# Designing a nanobody against a KOW domain-containing protein

The target is a KOW domain-containing protein from Lachnospiraceae, or possibly one domain of it: MDTLKIYQEYKFKKGGSEFHISEGEKLKVKTDKGIFEGVLTSVGAFGDDFHLDIGDESVKIHCDKVIDIIPV

The starting nanobody, numbered sequentially rather than by an antibody scheme, is: QVQLVESGGGVVQPGRSLRLSCAASGSLSRAVNLGWYRQAPGKQRELVASINFNLRTINYADSVKGRFTISRDNSKNTMYLQMNSLKPEDTAVYYCYAFLLVRTGPRVYDLEDYWGQGTQVTVSS

A model of the two together, with the target as the first chain:
Amino acid sequence: MDTLKIYQEYKFKKGGSEFHISEGEKLKVKTDKGIFEGVLTSVGAFGDDFHLDIGDESVKIHCDKVIDIIPV
Amino acid sequence: QVQLVESGGGVVQPGRSLRLSCAASGSLSRAVNLGWYRQAPGKQRELVASINFNLRTINYADSVKGRFTISRDNSKNTMYLQMNSLKPEDTAVYYCYAFLLVRTGPRVYDLEDYWGQGTQVTVSS
């Protein structure tokens, strides 16, 4: 008997590129001046920032700082 | 909030040296990237030198390699740009830059960038 499963997935768009990323997925986030690796824990209600858990700390990153996002 | 204040700019003859300082009003301990940029009139702001703490690398613009050296004194929350063998082409407003994790709550940080007001360097005979 299959159990009902609920998924939460976010659509990230930049230029002509589109990425589908699940909450809890580990990401590498490139900015023009630094790289961060962590777990996607939430996105901002207005779609302009997101949070990464980079160990025992949470970092809010604004989308305007992001060059690339790579699932790990 | 962090404030960055540059000093050490001025007017010098070609071939001379200057040392720029950038004093931070807060801790630079959570720096991701520290750097010096410059902007000449009518041109875009360009990277001069940077320290990338993620990659543990130091980068210099090709035009300044071998002449300029970036450094940091953690005890003073200050970074430096030593500029040797200055050329008229080095004339610009120099800005210091910091890319920092800024604490906004318990174990919570925002990723923010900060720019200094700039200091004029003029190299002319």
């Amino acid at each position: 008997m299959d159990t009902l499963k609920i998924y939460q997935e976010y659509k990230f768009k930049k230029g002509g590129s589109e990425f589908h990323i699940s909450e809890g997925e580990k990401l590498k986030v490139k900015t023009d001046k630094g790289i961060f690796e962590g777990v996607l824990t939430s996105v901002g209600a207005f779609g302009d920032d997101f949070h990464l858990d980079i160990g025992d700390e949470s970092v809010k990153i604004h989308c305007d700082k992001v060059i690339d996002i790579i699932p790990v | 909030q962090v404030q960055l204040v540059e000093s050490g700019g001025g007017v010098v003859q070609p071939g001379r040296s200057l040392r720029l300082s950038c004093a931070a009003s807060g801790s630079l301990s959570r720096a991701v990237n520290l750097g010096w940029y410059r902007q000449a009139p009518g041109k875009q702001r360009e990277l001069v030198a940077s320290i990338n703490f993620n990659l543990r690398t130091i980068n210099y613009a090709d035009s300044v390699k071998g002449r300029f050296t970036i450094s940091r004194d953690n005890s003073k929350n200050t970074m430096y740009l030593q500029m040797n063998s200055l050329k008229p082409e080095d004339t610009a407003v120099y800005y210091c830059y910091a890319f920092l994790l800024v604490r906004t709550g318990p174990r919570v940080y925002d990723l923010e960038d900060y720019w200094g007001q700039g200091t004029q360097v003029t190299v002319s005979s």

All structures and binding outcomes here are computational predictions, and none has been measured.

## CDR1 and CDR3

What happens when the binder takes N33V and R107G? In CDR1, N33 rests against target K33 and hydrogen-bonds to its backbone. In CDR3, R107 forms a salt bridge with target D56 and pairs backbones with S58. Predicted binding is greatly reduced, and no reliable pose emerges. Valine lacks the hydrogen-bonding amide and glycine lacks the charge, so either replacement could be responsible.

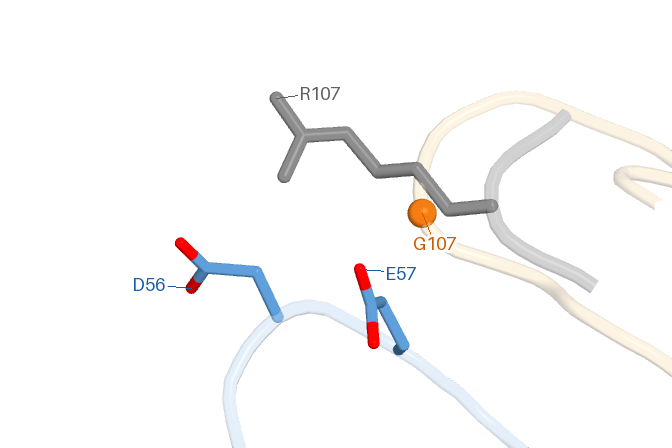
R107G is shown near target D56 and E57, with the old side chain gray, the new one orange and target residues blue. Each close-up shows one of several predicted models, with close polar atoms joined by dashes; the discussion ignores those that don't recur across predictions.

How does the binder fare with F99Q and R107K, both in CDR3? F99 lies against target T31, K33 and K65, while R107 pairs with D56. This design is predicted to bind far worse than the start, with no dependable placement. Lysine keeps the charge but not arginine's broad guanidinium group, and glutamine gives up an aromatic surface. Their effects cannot be separated.

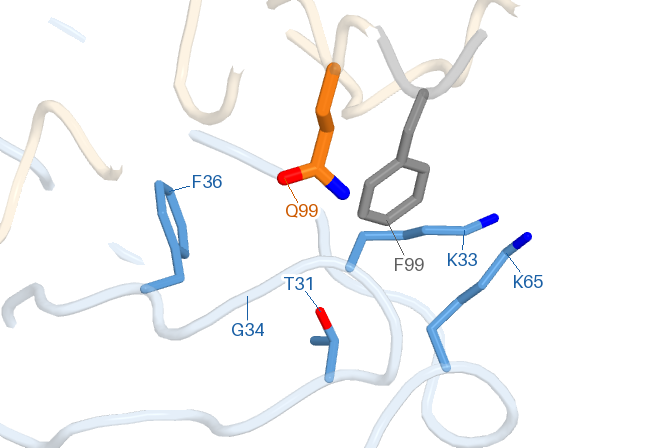
F99Q is shown with target T31, K33, G34, F36 and K65.

What do G105S and V108K do in the same loop? Binder G105 has no steady contact with the target, and V108 only grazes target S58. Predicted binding is improved, and this becomes the working design. Neither new residue adds a contact, but binder F99 now reaches target F36 and Y109 hydrogen-bonds to E57, while binder D113 loses its salt bridge to K65. The effect may be indirect, through the shape of the loop.

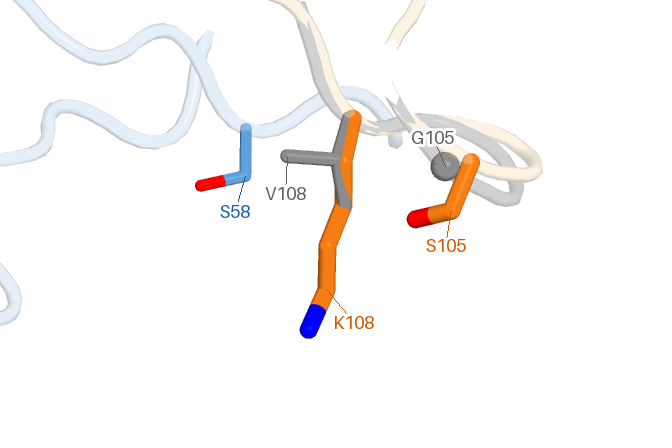
V108K and G105S are shown with target S58.

## Contacts around the target's K33 to F36

What follows from N54Y in CDR2 together with D110Y in CDR3? Binder N54 sits against target G34 and I35 and hydrogen-bonds to the I35 backbone, while D110 makes a salt bridge with target K60. The pair is predicted to be very damaging, and the complex has no trustworthy pose. Bulky rings replace short polar groups, which could disrupt either interaction.

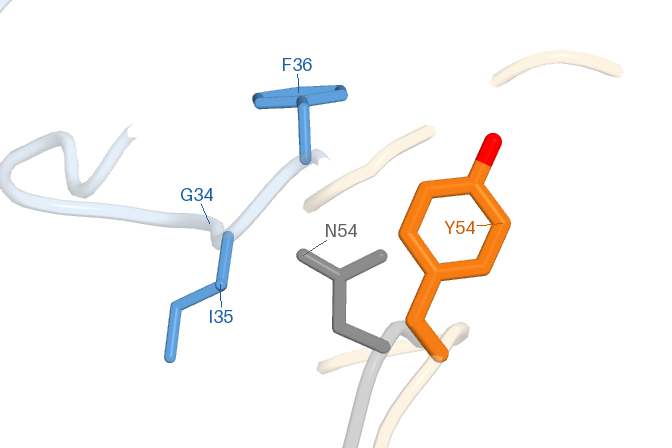
N54Y is overlaid on the earlier design's pose, near target G34, I35 and F36.

How do the hydrophobic replacements V32L and F99L compare with the working design? Binder V32, in CDR1, touches target F36, and F99 touches T31, K33, F36 and K65. They are expected to hurt badly, leaving the binding arrangement uncertain. Both positions border F36, so shape may matter as much as hydrophobicity here, although neither replacement is tested alone.

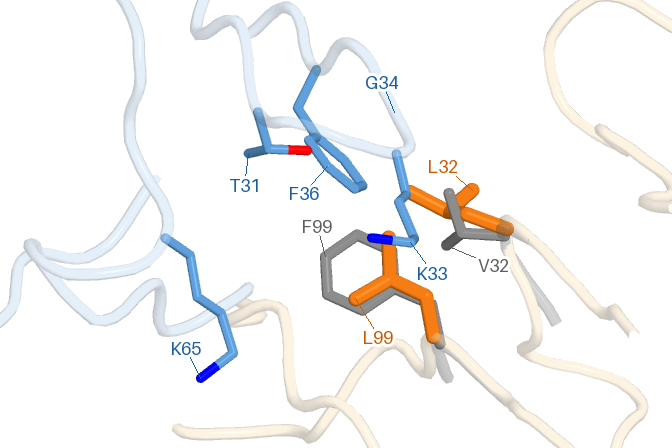
F99L and V32L are overlaid on the earlier design's pose, with target T31, K33, G34, F36 and K65.

What is the effect of Y97I alone? Binder Y97, at the base of CDR3, lies against target K33. Predicted binding falls sharply, and no convincing pose is found. A flat aromatic ring can cover a lysine's hydrocarbon stem and attract its charged tip, which branched isoleucine probably cannot match.

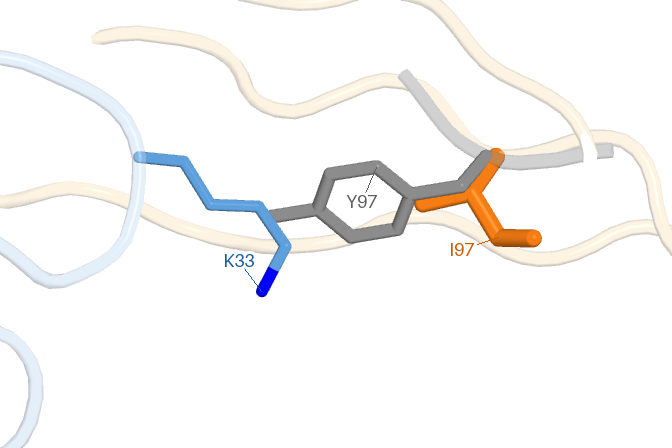
Y97I is overlaid on the earlier design's pose, beside target K33.

What about N54G on its own? This removes the binder side chain that meets target G34 and I35 and bonds to the I35 backbone. The replacement is predicted to destabilize the complex severely, and the nanobody cannot be placed reliably. Taken with the tyrosine design, this suggests that the site suits a compact hydrogen-bonding group, though glycine may also loosen CDR2.

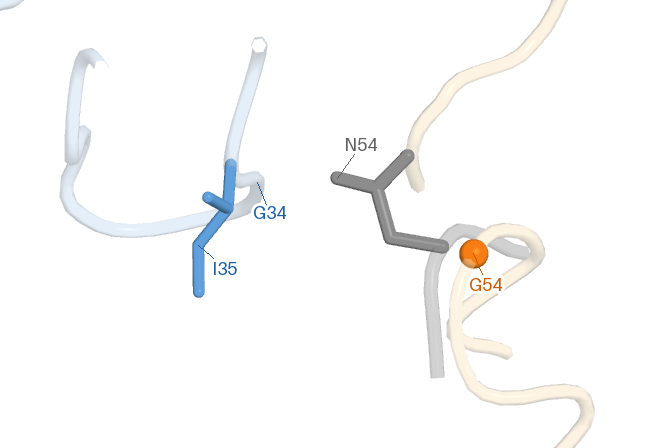
N54G is overlaid on the earlier design's pose, with target G34 and I35.

## CDR3 along the target's D56 to I61

What happens if K108V restores the original valine while S105 stays? Binder K108 only brushes target S58. The design is predicted to bind much worse than the working design, with no settled pose. S105 alone therefore does not deliver the earlier gain, and lysine matters in this background. Its slight contact with the target does not explain why.

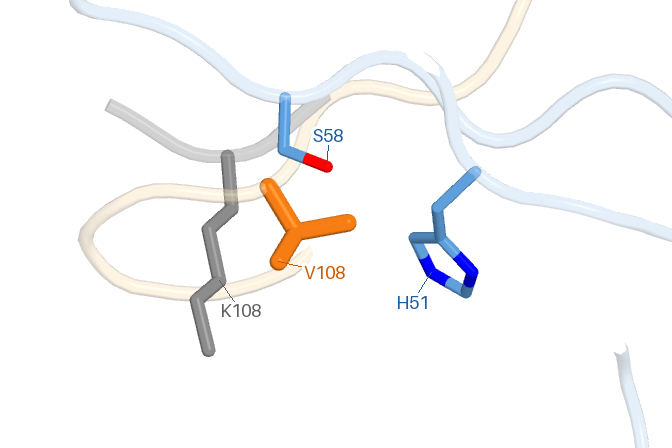
K108V is shown with target H51 and S58.

How does the interface respond to D110R and L111R? Binder D110 pairs with the charge of target K60. L111 nestles against target F36, I61 and K65 and hydrogen-bonds to K60 through its backbone. Predicted binding is strongly reduced, and no credible pose remains. Likely causes are repulsion from the target's lysines and a charge placed on a hydrophobic patch, in unknown proportion.

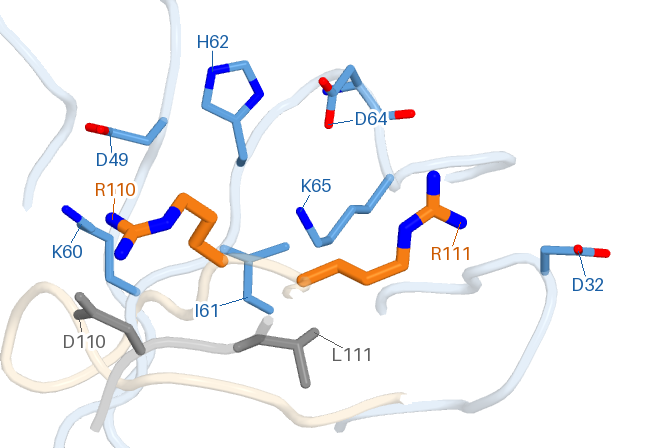
L111R and D110R are overlaid on the earlier design's pose, with target residues including K60, I61 and K65.

What does R107I do by itself? Binder R107 lies along target D56, forms a salt bridge with it and bonds to the S58 backbone. Isoleucine is expected to hurt greatly, and the model offers no firm pose. Its backbone could in principle still pair with S58, so losing the long, charged side chain beside D56 is the likelier cause.

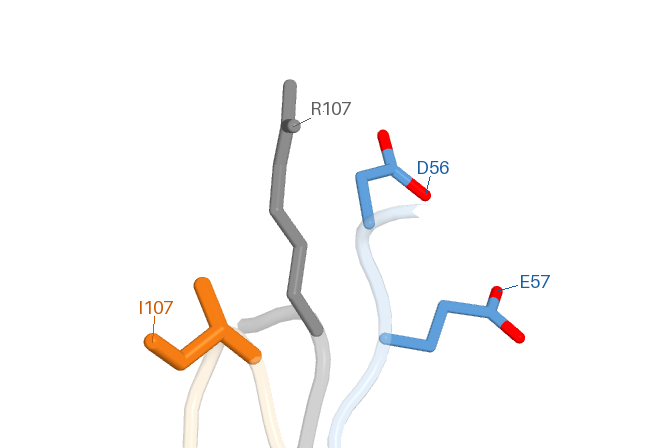
R107I is overlaid on the earlier design's pose, near target D56 and E57.

And D110G by itself? Binder D110 both touches target K60 and balances its charge. This replacement is predicted to be highly damaging, with the binding mode left unresolved. Glycine adds neither bulk nor repulsion, so the result points to the missing carboxylate, perhaps along with extra flexibility in the loop.

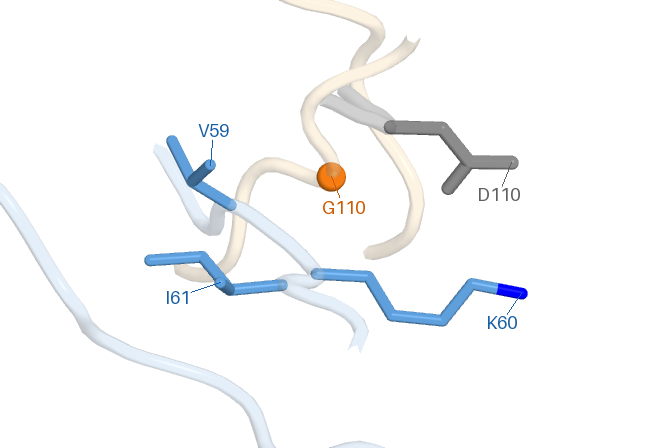
D110G is overlaid on the earlier design's pose, with target V59, K60 and I61.

What comes of combining Y109N with D110Y? Binder Y109 rests on target E57, hydrogen-bonds to it and pairs its backbone with S58 and K60, while D110 bridges to K60. The design is predicted to bind far worse and has no reliable pose. Losing the acid at position 110 could be enough to explain this, so it says little about asparagine at 109.

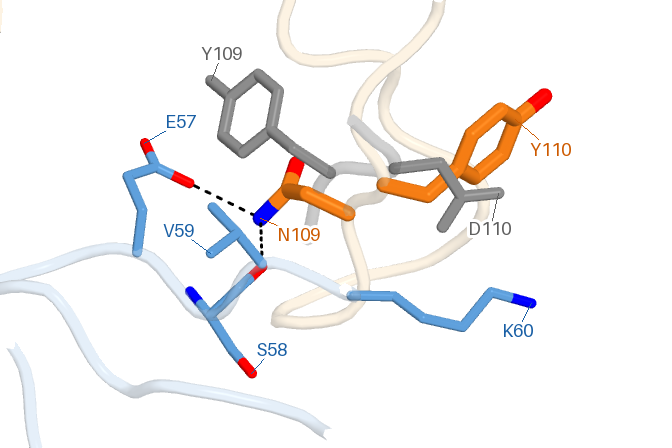
Y109N and D110Y are shown with target E57, S58, V59 and K60.

## CDR1 and CDR3 across both target patches

What does N33Y do in CDR1? Binder N33 touches target K33 and hydrogen-bonds to its backbone. The replacement is predicted to be advantageous, and it joins S105 and K108 in the working design. Y33 still lies against K33 but gives up the hydrogen bond, and binder N52 in CDR2 now bonds to that backbone instead. Binder Y109 also loses its hydrogen bond to E57. The ring probably gives the lysine a broader surface to lie on, while N52 satisfies the backbone.

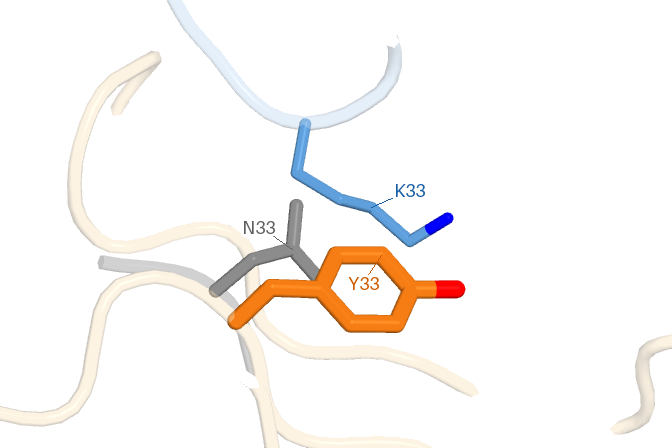
N33Y is shown beside target K33.

How do F99I and L111F fare together? Binder F99 now contacts target K33, F36 and K65, and L111 contacts F36 and I61 while pairing backbones with K60. Predicted binding drops steeply, and no clear pose is obtained. Moving the aromatic ring from one position to the other preserves hydrophobicity but may spoil the fit around F36. Either replacement could be the cause.

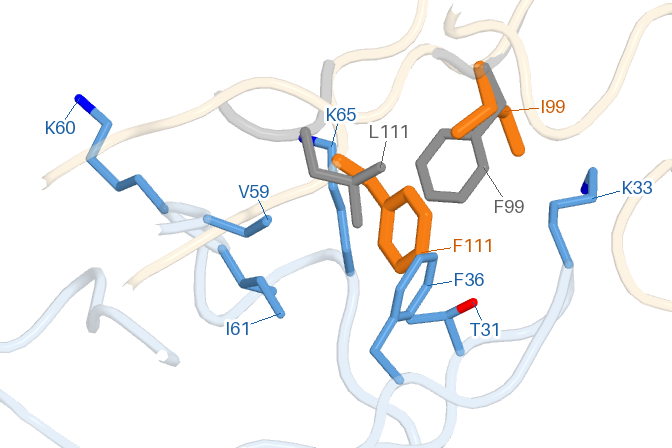
L111F and F99I are overlaid on the earlier design's pose, with target residues including K33, F36, I61 and K65.

What is the result of R30F with R107A? Binder R30, in CDR1, makes a salt bridge with target E57, and R107 makes one with D56 alongside its backbone bond to S58. The pair is predicted to destabilize the complex greatly, although a pose is still found. F30 has no lasting target contact, and A107 keeps only the backbone bond. Backbone pairing apparently cannot make up for leaving these neighboring acids without their partners.

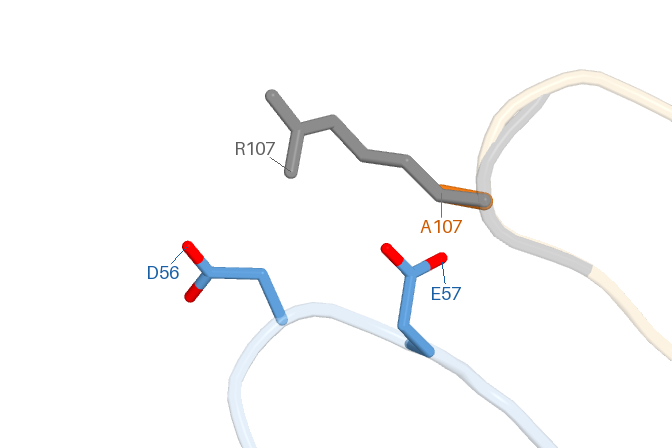
R107A is shown with target D56 and E57.

What happens with Y33R? The binder's tyrosine lies against target K33. Arginine is expected to hurt considerably, and the complex has no dependable arrangement. It is large too, but it brings a positive charge next to a lysine. The benefit of tyrosine thus seems to come from its neutral ring more than from size alone.

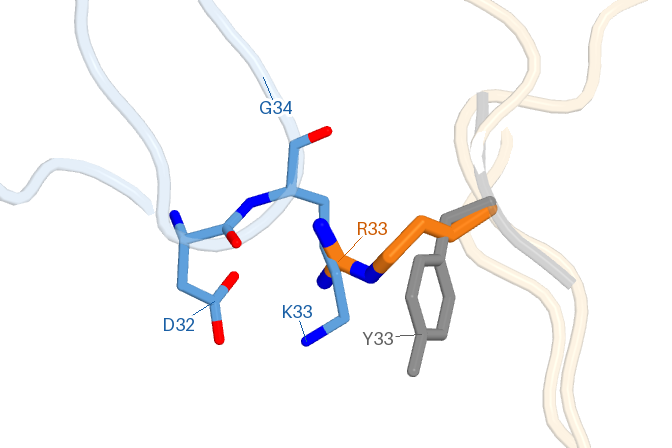
Y33R is overlaid on the earlier design's pose, with target D32, K33 and G34.

How does the binder respond to R30Y and L111E? R30 pairs with target E57, and L111 sits against F36 and I61 with its backbone bonded to K60. Predicted binding is much reduced, with no convincing placement. Tyrosine cannot form the salt bridge, and glutamate is probably costly to bury against hydrophobic residues, even with lysines nearby. The design does not show which matters more.

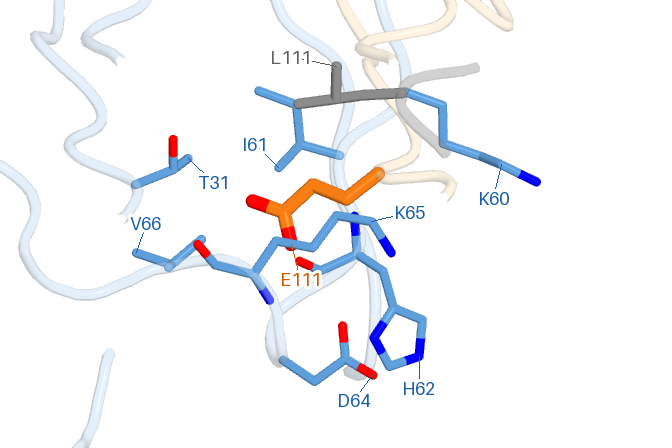
L111E is overlaid on the earlier design's pose, with target residues including K60, I61 and K65.

What does Y109H do in CDR3? Binder Y109 rests against target E57 and pairs its backbone with S58 and K60. This design is predicted to bind far worse than the working design. H109 keeps those contacts and even adds a hydrogen bond to E57, but binder R107 loses its salt bridge to D56. The smaller ring may shift the loop, gaining one interaction at the cost of a more valuable one.

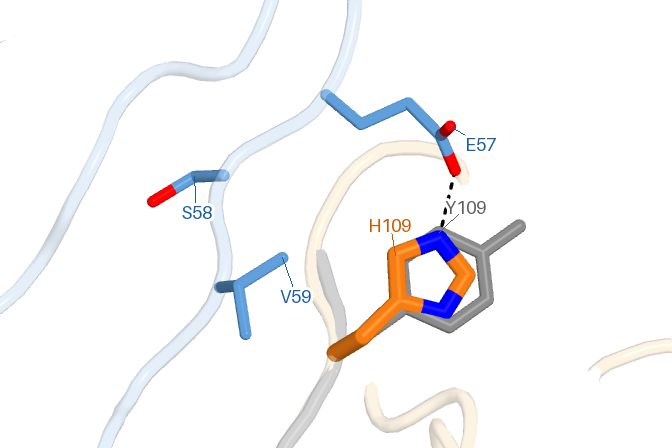
Y109H is shown with target E57, S58 and V59.

## The whole interface

The best design carries N33Y, G105S and V108K. It is predicted to bind far better than the start, and its modelled interface is moderately confident. Its sequence is: QVQLVESGGGVVQPGRSLRLSCAASGSLSRAVYLGWYRQAPGKQRELVASINFNLRTINYADSVKGRFTISRDNSKNTMYLQMNSLKPEDTAVYYCYAFLLVRTSPRKYDLEDYWGQGTQVTVSS

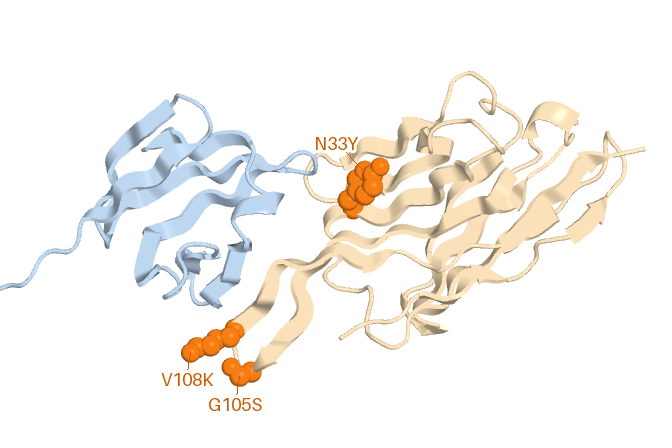
The final complex is shown with the target pale blue, the binder pale orange and the side chains that differ from the start as orange spheres.

The predictions favor a CDR3 that runs along the target's strand, with binder positions 107, 109 and 111 pairing backbones with target S58 and K60. Complementary charges flank this pairing: binder R107 meets target D56, R30 meets E57 and D110 meets K60. Binder D113 also bridges to K65 in the final model, though it is never replaced. Single replacements support arginine at 107, aspartate at 110 and tyrosine at 109, whereas R30 is changed only in pairs.

Around target K33, the predictions favor aromatic side chains, namely binder Y33, Y97 and F99, with N52 bonding to the K33 backbone and the compact N54 to that of I35. Binder V32, F99 and L111 provide hydrophobic cover for target F36, although the evidence for their exact shapes comes from paired replacements. Lysine at binder 108, alongside S105, is also favored despite hardly meeting the target.

The predictions argue against removing the charges that face target D56 and K60, placing a positive charge beside K33, or trimming the side chains at binder 54 and 97. More tentatively, they disfavor any charge on the F36 and I61 patch.